Researcher: This site on a DUF600 family protein mixes an exposed strand and hydrophobic side chains with many acidic residues, so a binder has to cover greasy surface while accommodating negative charge.

The target sequence is: MNAKDISGEGLDERLTSALPALYHRIGQSLIDAVPTDQCEIWLNFEIIKNVWSGWAFYRKPSGSYGYLEIPDDAEAALLEMHQLFAQWHHALWTSLTFHLDPENKMEIELGYEQLSEDEFIDSPGREQAWQDRYLGADAQIDWQSY

The starting minibinder, 74 residues long, is: GPSWIFIIKVDLTEDNEALIYYILSRLDKMNPRYREAVEEIRKHLKDKIREHPNSRLEFVITDLGLEIRIKKIN

A model of the two together, with the target as the first chain:
Amino acid sequence: MNAKDISGEGLDERLTSALPALYHRIGQSLIDAVPTDQCEIWLNFEIIKNVWSGWAFYRKPSGSYGYLEIPDDAEAALLEMHQLFAQWHHALWTSLTFHLDPENKMEIELGYEQLSEDEFIDSPGREQAWQDRYLGADAQIDWQSY
Amino acid sequence: GPSWIFIIKVDLTEDNEALIYYILSRLDKMNPRYREAVEEIRKHLKDKIREHPNSRLEFVITDLGLEIRIKKIN
């Protein structure tokens, strides 16, 4: 999926003026939370109406991935971002993938999948598909960091 | 430890009461291991909404079971 241009095309000026600070809050909160300096970081965030979920992962020097709950500050920024889209944009995303490479280059993708609450709650295939796509089908995740 | 973790969140408010009951119903059907945690919250939901202003529910779902947290929003 390719999110319709979050770089500013078609977005209200109020959104485009607020997004850089929100992106920075998400990234900095994740950097502050990971135990390894200068590592790759991924976050998946999904939100349907009033329910949300998500994960964060970081690449360990070993090549495996550590798991993190989304930090409170990143979660707050994501919820604020979602509310701003609901207020100032004609389409409302339901998923967000964040990636930070080891050189601190940040990428954000938005998804617009229309899921029911049932599909959201009961979603093991969707979660595995995300991990396969962004971490790799052979990724080893250390869930015990939770 | 668990071999996967999935966390669902929702604000603990009167406006979300019906949605919370719905989530609880779905979790109860997903896995018998979740029933005890689900029933604890279902039985006391109205009291918990009143007692925990400005809070959210977090449903920590794993292959080992379900933990339901109440976290203050700040």

Modeller: Every structure and binding outcome discussed here is a computational prediction, not a measurement. The binder's first strand pairs with the target's strand at W52, while its first helix lies against target V51, D118 and I121. Each trial is compared with the parent, the best design so far.

Researcher: What does R56Y do in the binder's second strand?

Modeller: It is predicted to bind far worse. Arginine rests against target W52 and forms a salt bridge with E75, whereas tyrosine keeps only the W52 contact. The lost charge pairing may matter in this parent, or the large ring may fit poorly.

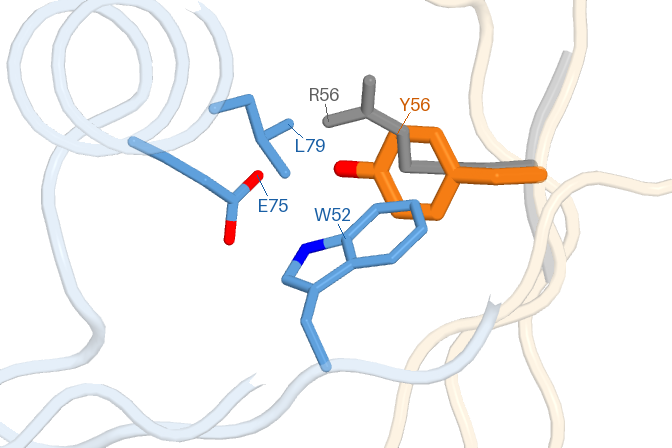
R56Y beside target W52, E75 and L79, with the old side chain gray, the new one orange and target residues blue. These views use one predicted model apiece and draw its polar contacts as dashes; only those that persist from model to model count as bonds in the text.

Researcher: And R26F, in the first helix?

Modeller: Computed binding goes down sharply. Phenylalanine still lies against target D118 and I121 and also reaches D122, but it cannot replace arginine's salt bridge with D118.

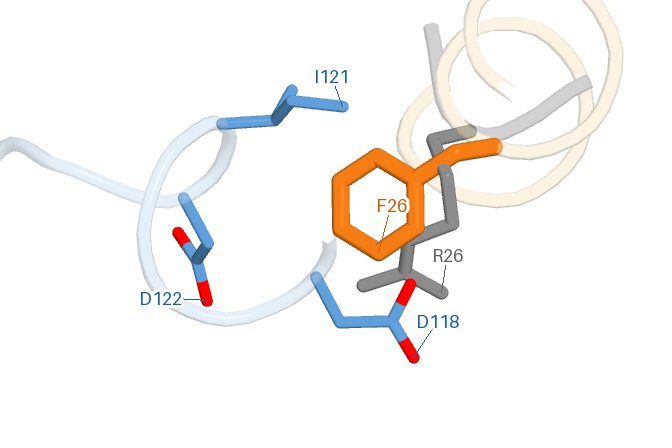
R26F with target D118, I121 and D122.

Researcher: How does R26M compare with the parent?

Modeller: It comes out behind in the prediction. Methionine also touches target D118 and I121 without the salt bridge, and the binder shifts position. Both replacements suggest that this position needs charge as well as packing.

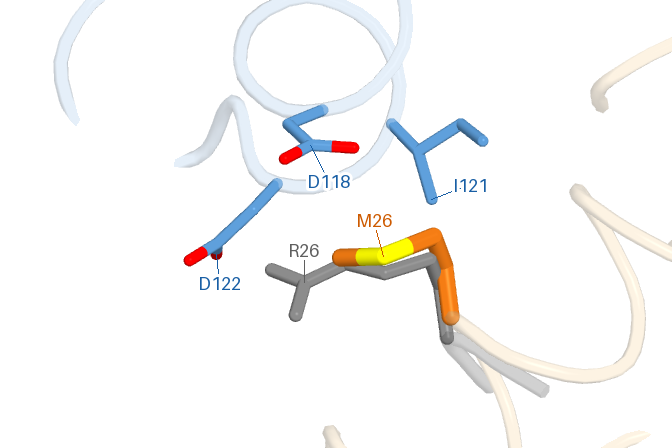
R26M with target D118, I121 and D122.

Researcher: What about D11E, in the first strand?

Modeller: The predicted effect is positive, and this variant becomes the parent. Aspartate only grazes target N50 and W52, while glutamate, one methylene longer, settles against W52, so reach probably helps. Binder N16 also gains packing against target N50, and binder R56 adds a salt bridge with target D72.

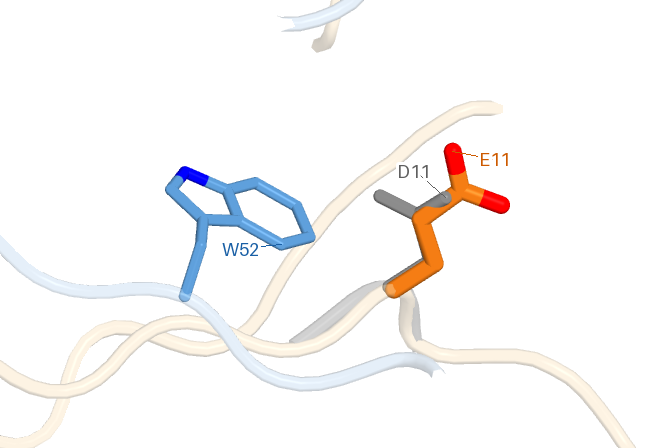
D11E beside target W52.

Researcher: What happens with F6K, in the same strand?

Modeller: This variant is predicted to bind far worse. Phenylalanine sits against target S53, S123 and E127. With lysine, the binder cannot be placed reliably, so there are no trustworthy new contacts to explain the result.

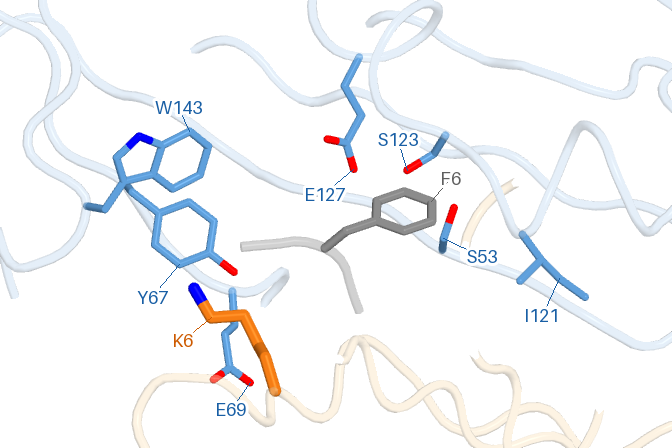
F6K laid onto the parent's pose, near target S53, S123 and E127.

Researcher: And F6R?

Modeller: It falls far behind in the prediction, again with an uncertain binding arrangement. Losing the ring's packing may contribute, but where arginine would sit is unresolved.

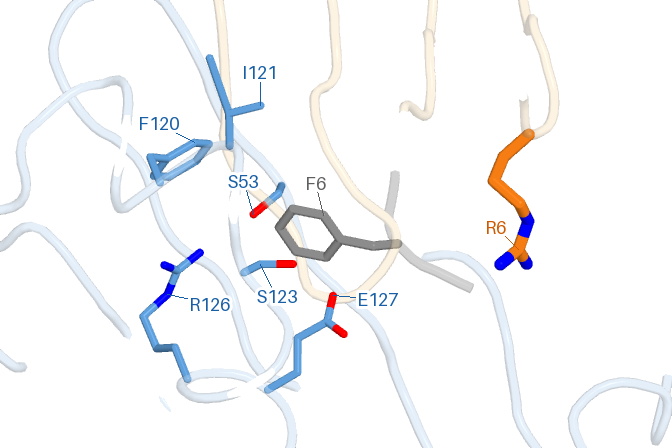
F6R laid onto the parent's pose, near target S53, S123, R126 and E127.

Researcher: What does I7Y do, one position along?

Modeller: The predicted effect is strongly negative. Isoleucine leans on target E69. Tyrosine keeps that contact and adds a hydrogen bond to E69 and a backbone hydrogen bond to target S53. Binder K9 gains a salt bridge with E69, but binder E58 comes close to target E75. Repulsion between those acids might contribute, though the contacts do not clearly explain so large a loss.

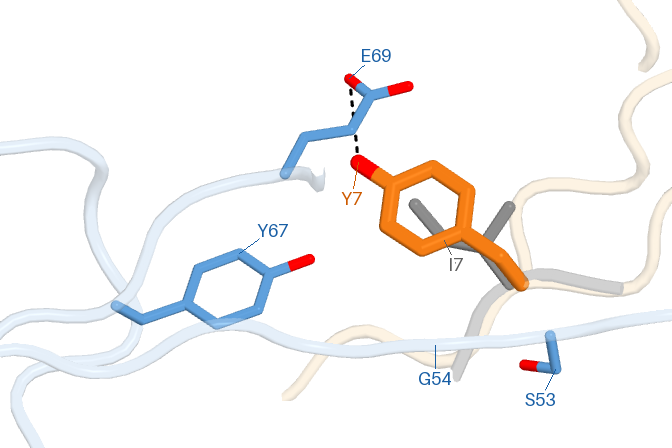
I7Y with target S53, G54, Y67 and E69.

Researcher: How about R69Y, in the third strand?

Modeller: Computed binding goes down a long way. Arginine forms a salt bridge with target E69, while tyrosine finds no lasting partner. The bridge from binder K71 to target D72 disappears too, so this strand seems to depend on charge pairing.

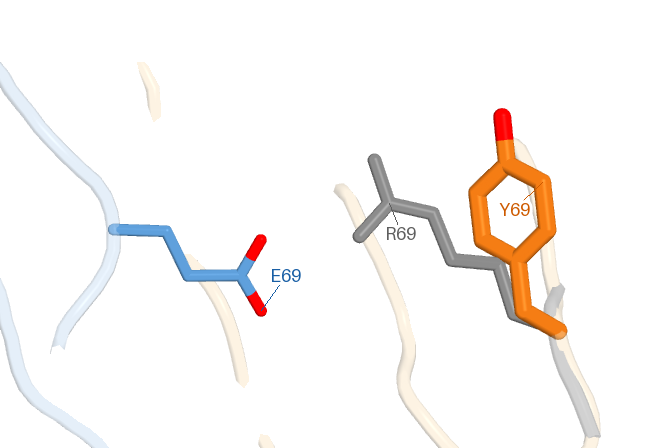
Binder mutation R69Y beside target E69.

Researcher: Back in the first strand, what does E11W do?

Modeller: It is predicted to bind better and is carried forward. Glutamate contacts target W52, whereas tryptophan spans W52 and L79. Its broad, mostly nonpolar ring plausibly suits that hydrophobic patch better than a carboxylate does.

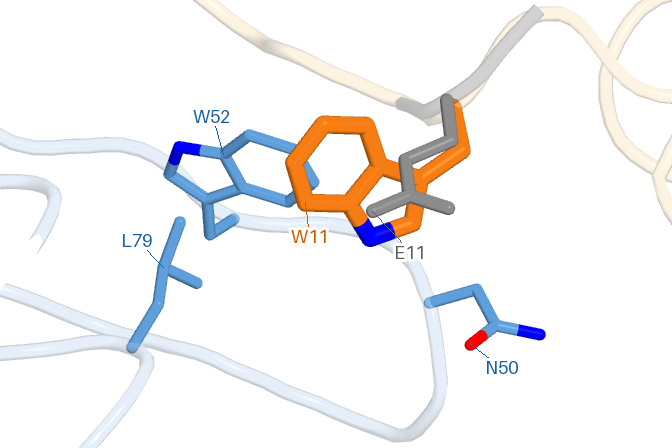
E11W with target N50, W52 and L79.

Researcher: And V10Q, next door?

Modeller: That comes out far behind in the prediction. Valine only brushes target N50, V51 and W52. Glutamine packs against V51, and binder W11 gains contact with N50. Putting a polar amide against nonpolar surface may cost more than these contacts return.

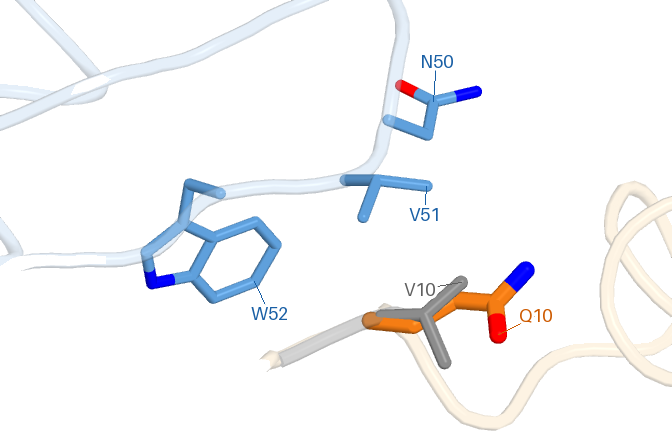
V10Q with target N50, V51 and W52.

Researcher: What about I8N, also in the first strand?

Modeller: It is predicted to bind much worse. Isoleucine rests on target I121, and the asparagine variant has no dependable placement. Removing a hydrophobic contact is a likely cause.

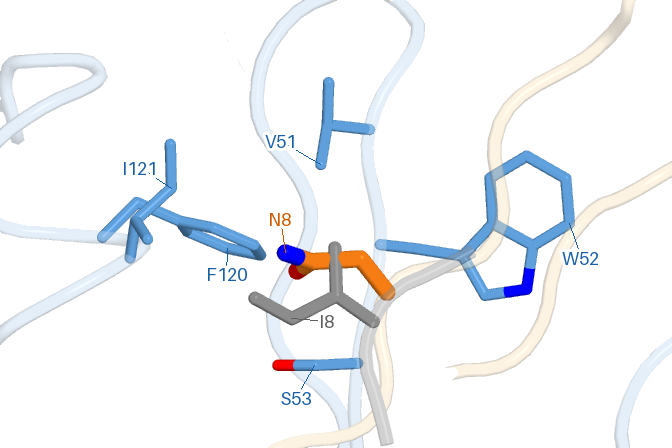
I8N laid onto the parent's pose, near target V51, F120 and I121.

Researcher: How does W11M fare?

Modeller: Computed binding is about unchanged, so the parent keeps tryptophan. Methionine holds the contact with target W52 but gives up L79, which suggests that nonpolar packing on W52 is the more important part.

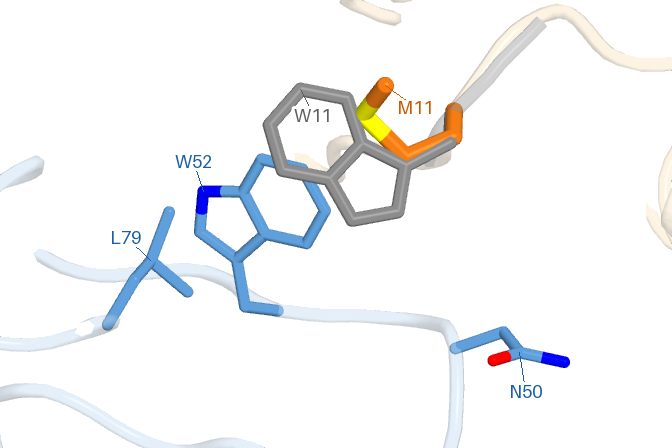
W11M with target N50, W52 and L79.

Researcher: What does F6K do on the current parent?

Modeller: Computed binding goes up, and the mutation is kept. Here phenylalanine lies against target S53 and E127. Lysine hydrogen-bonds to target S123 and the backbone of F120 and I121, and both packs and forms a salt bridge with E127. These partners suit its ammonium group and apparently outweigh the nearby positive charge of target R126. Binder I5 and I7 also gain backbone hydrogen bonds to target W55 and S53, respectively, and binder I8 reaches target F120.

The same mutation falls far behind when binder position 11 is glutamate, the only difference between the two parents. Tryptophan there may steady the strand enough for lysine to find its partners.

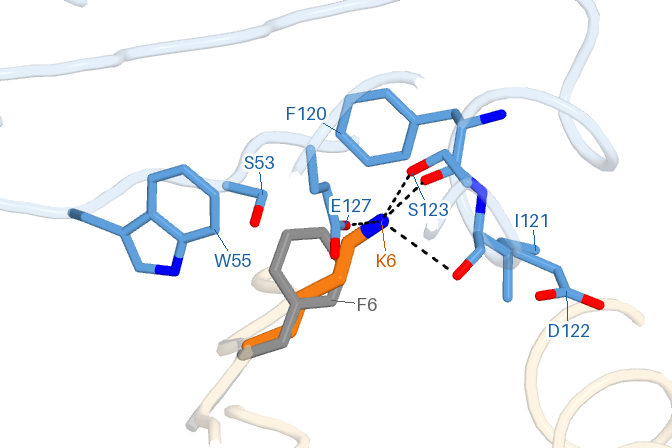
F6K with target F120, I121, S123 and E127.

Researcher: And V10I, further along that strand?

Modeller: The predicted effect is roughly neutral, and valine stays. Isoleucine turns a glancing touch into packing on target V51. Glutamine makes that contact too, so its penalty on an earlier parent more likely reflects polarity than size.

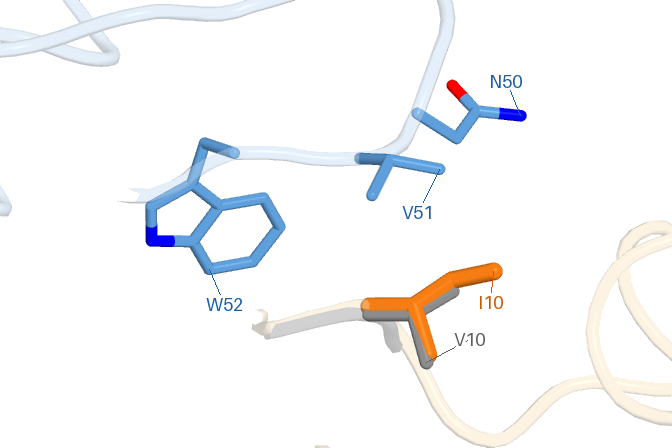
V10I with target N50, V51 and W52.

Researcher: What about N16L, in the first helix?

Modeller: It comes out about level in the prediction and is not adopted. Leucine keeps asparagine's packing against target N50 but loses the hydrogen bond, which therefore looks dispensable. Binder I5 also loses its bond to target W55, and binder I8 its contact with target F120.

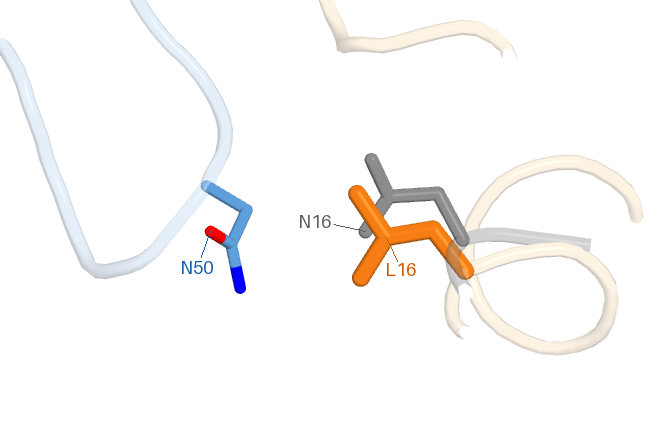
N16L beside target N50.

Researcher: What does W4I do, in the loop before the first strand?

Modeller: The predicted effect is negative. Tryptophan lies against target W143, while isoleucine instead contacts target Y67 and Y146 and pairs its backbone with Q144. Binder S3 loses its backbone hydrogen bond to W143, and binder I5 and I8 lose their packing on target Y67 and F120, respectively. The new arrangement seems not to repay those losses.

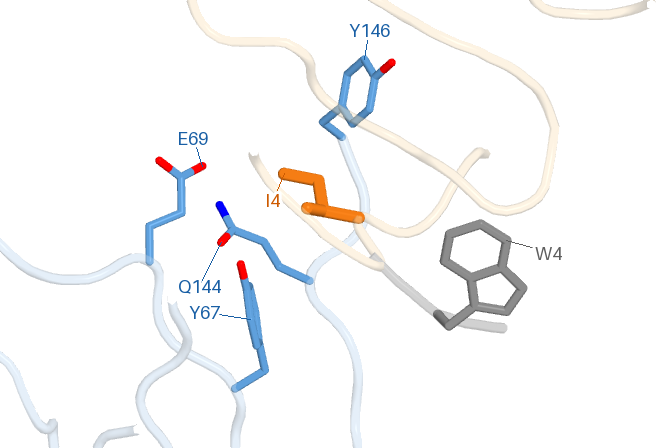
W4I with the parent laid onto the new pose, near target Y67, Q144 and Y146.

Researcher: And R56H, in the second strand?

Modeller: It is predicted to bind about as well as the parent, which keeps arginine. Histidine stays against target W52 without the salt bridges to D72 and E75, and binder V10 gains contact with target V51. Those bridges thus appear unnecessary here. The large penalty for tyrosine could reflect its size or its different parent, and the contacts do not settle which.

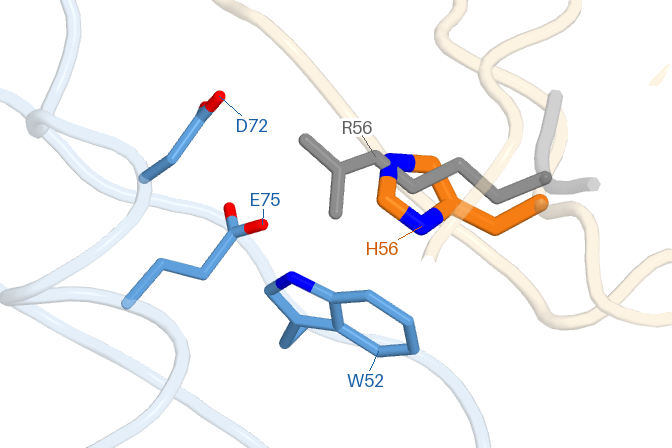
R56H with target W52, D72 and E75.

Researcher: Which design ranks highest overall?

Modeller: The one carrying F6K/D11W relative to the start, and it is predicted to bind far better than that design, with a confidently modelled interface.

Its sequence is: GPSWIKIIKVWLTEDNEALIYYILSRLDKMNPRYREAVEEIRKHLKDKIREHPNSRLEFVITDLGLEIRIKKIN

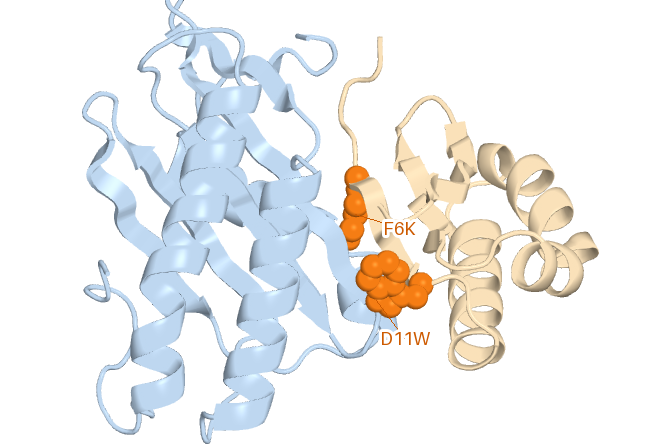
The whole final complex, with the target pale blue, the binder pale orange and side chains that differ from the start as orange spheres.

Researcher: What does this target want from a binder?

Modeller: The predictions favor a first strand that hydrogen-bonds along the target's strand and supplies hydrophobic packing, with binder I8 against target F120 and I121, and tryptophan or methionine at position 11 against target W52. Just before that strand, they prefer binder W4 against target W143. Around these contacts they favor positive side chains facing acids: binder R26 at target D118, binder R69 at target E69, and binder K6 at target E127, although lysine's advantage appears only alongside binder W11.

The predictions tolerate isoleucine at binder position 10, leucine at 16 and histidine at 56. They disfavor polar amides at 8 and 10, uncharged replacements at 26 and 69, isoleucine at 4, and tyrosine at 7 or 56, even where the mutation adds contacts.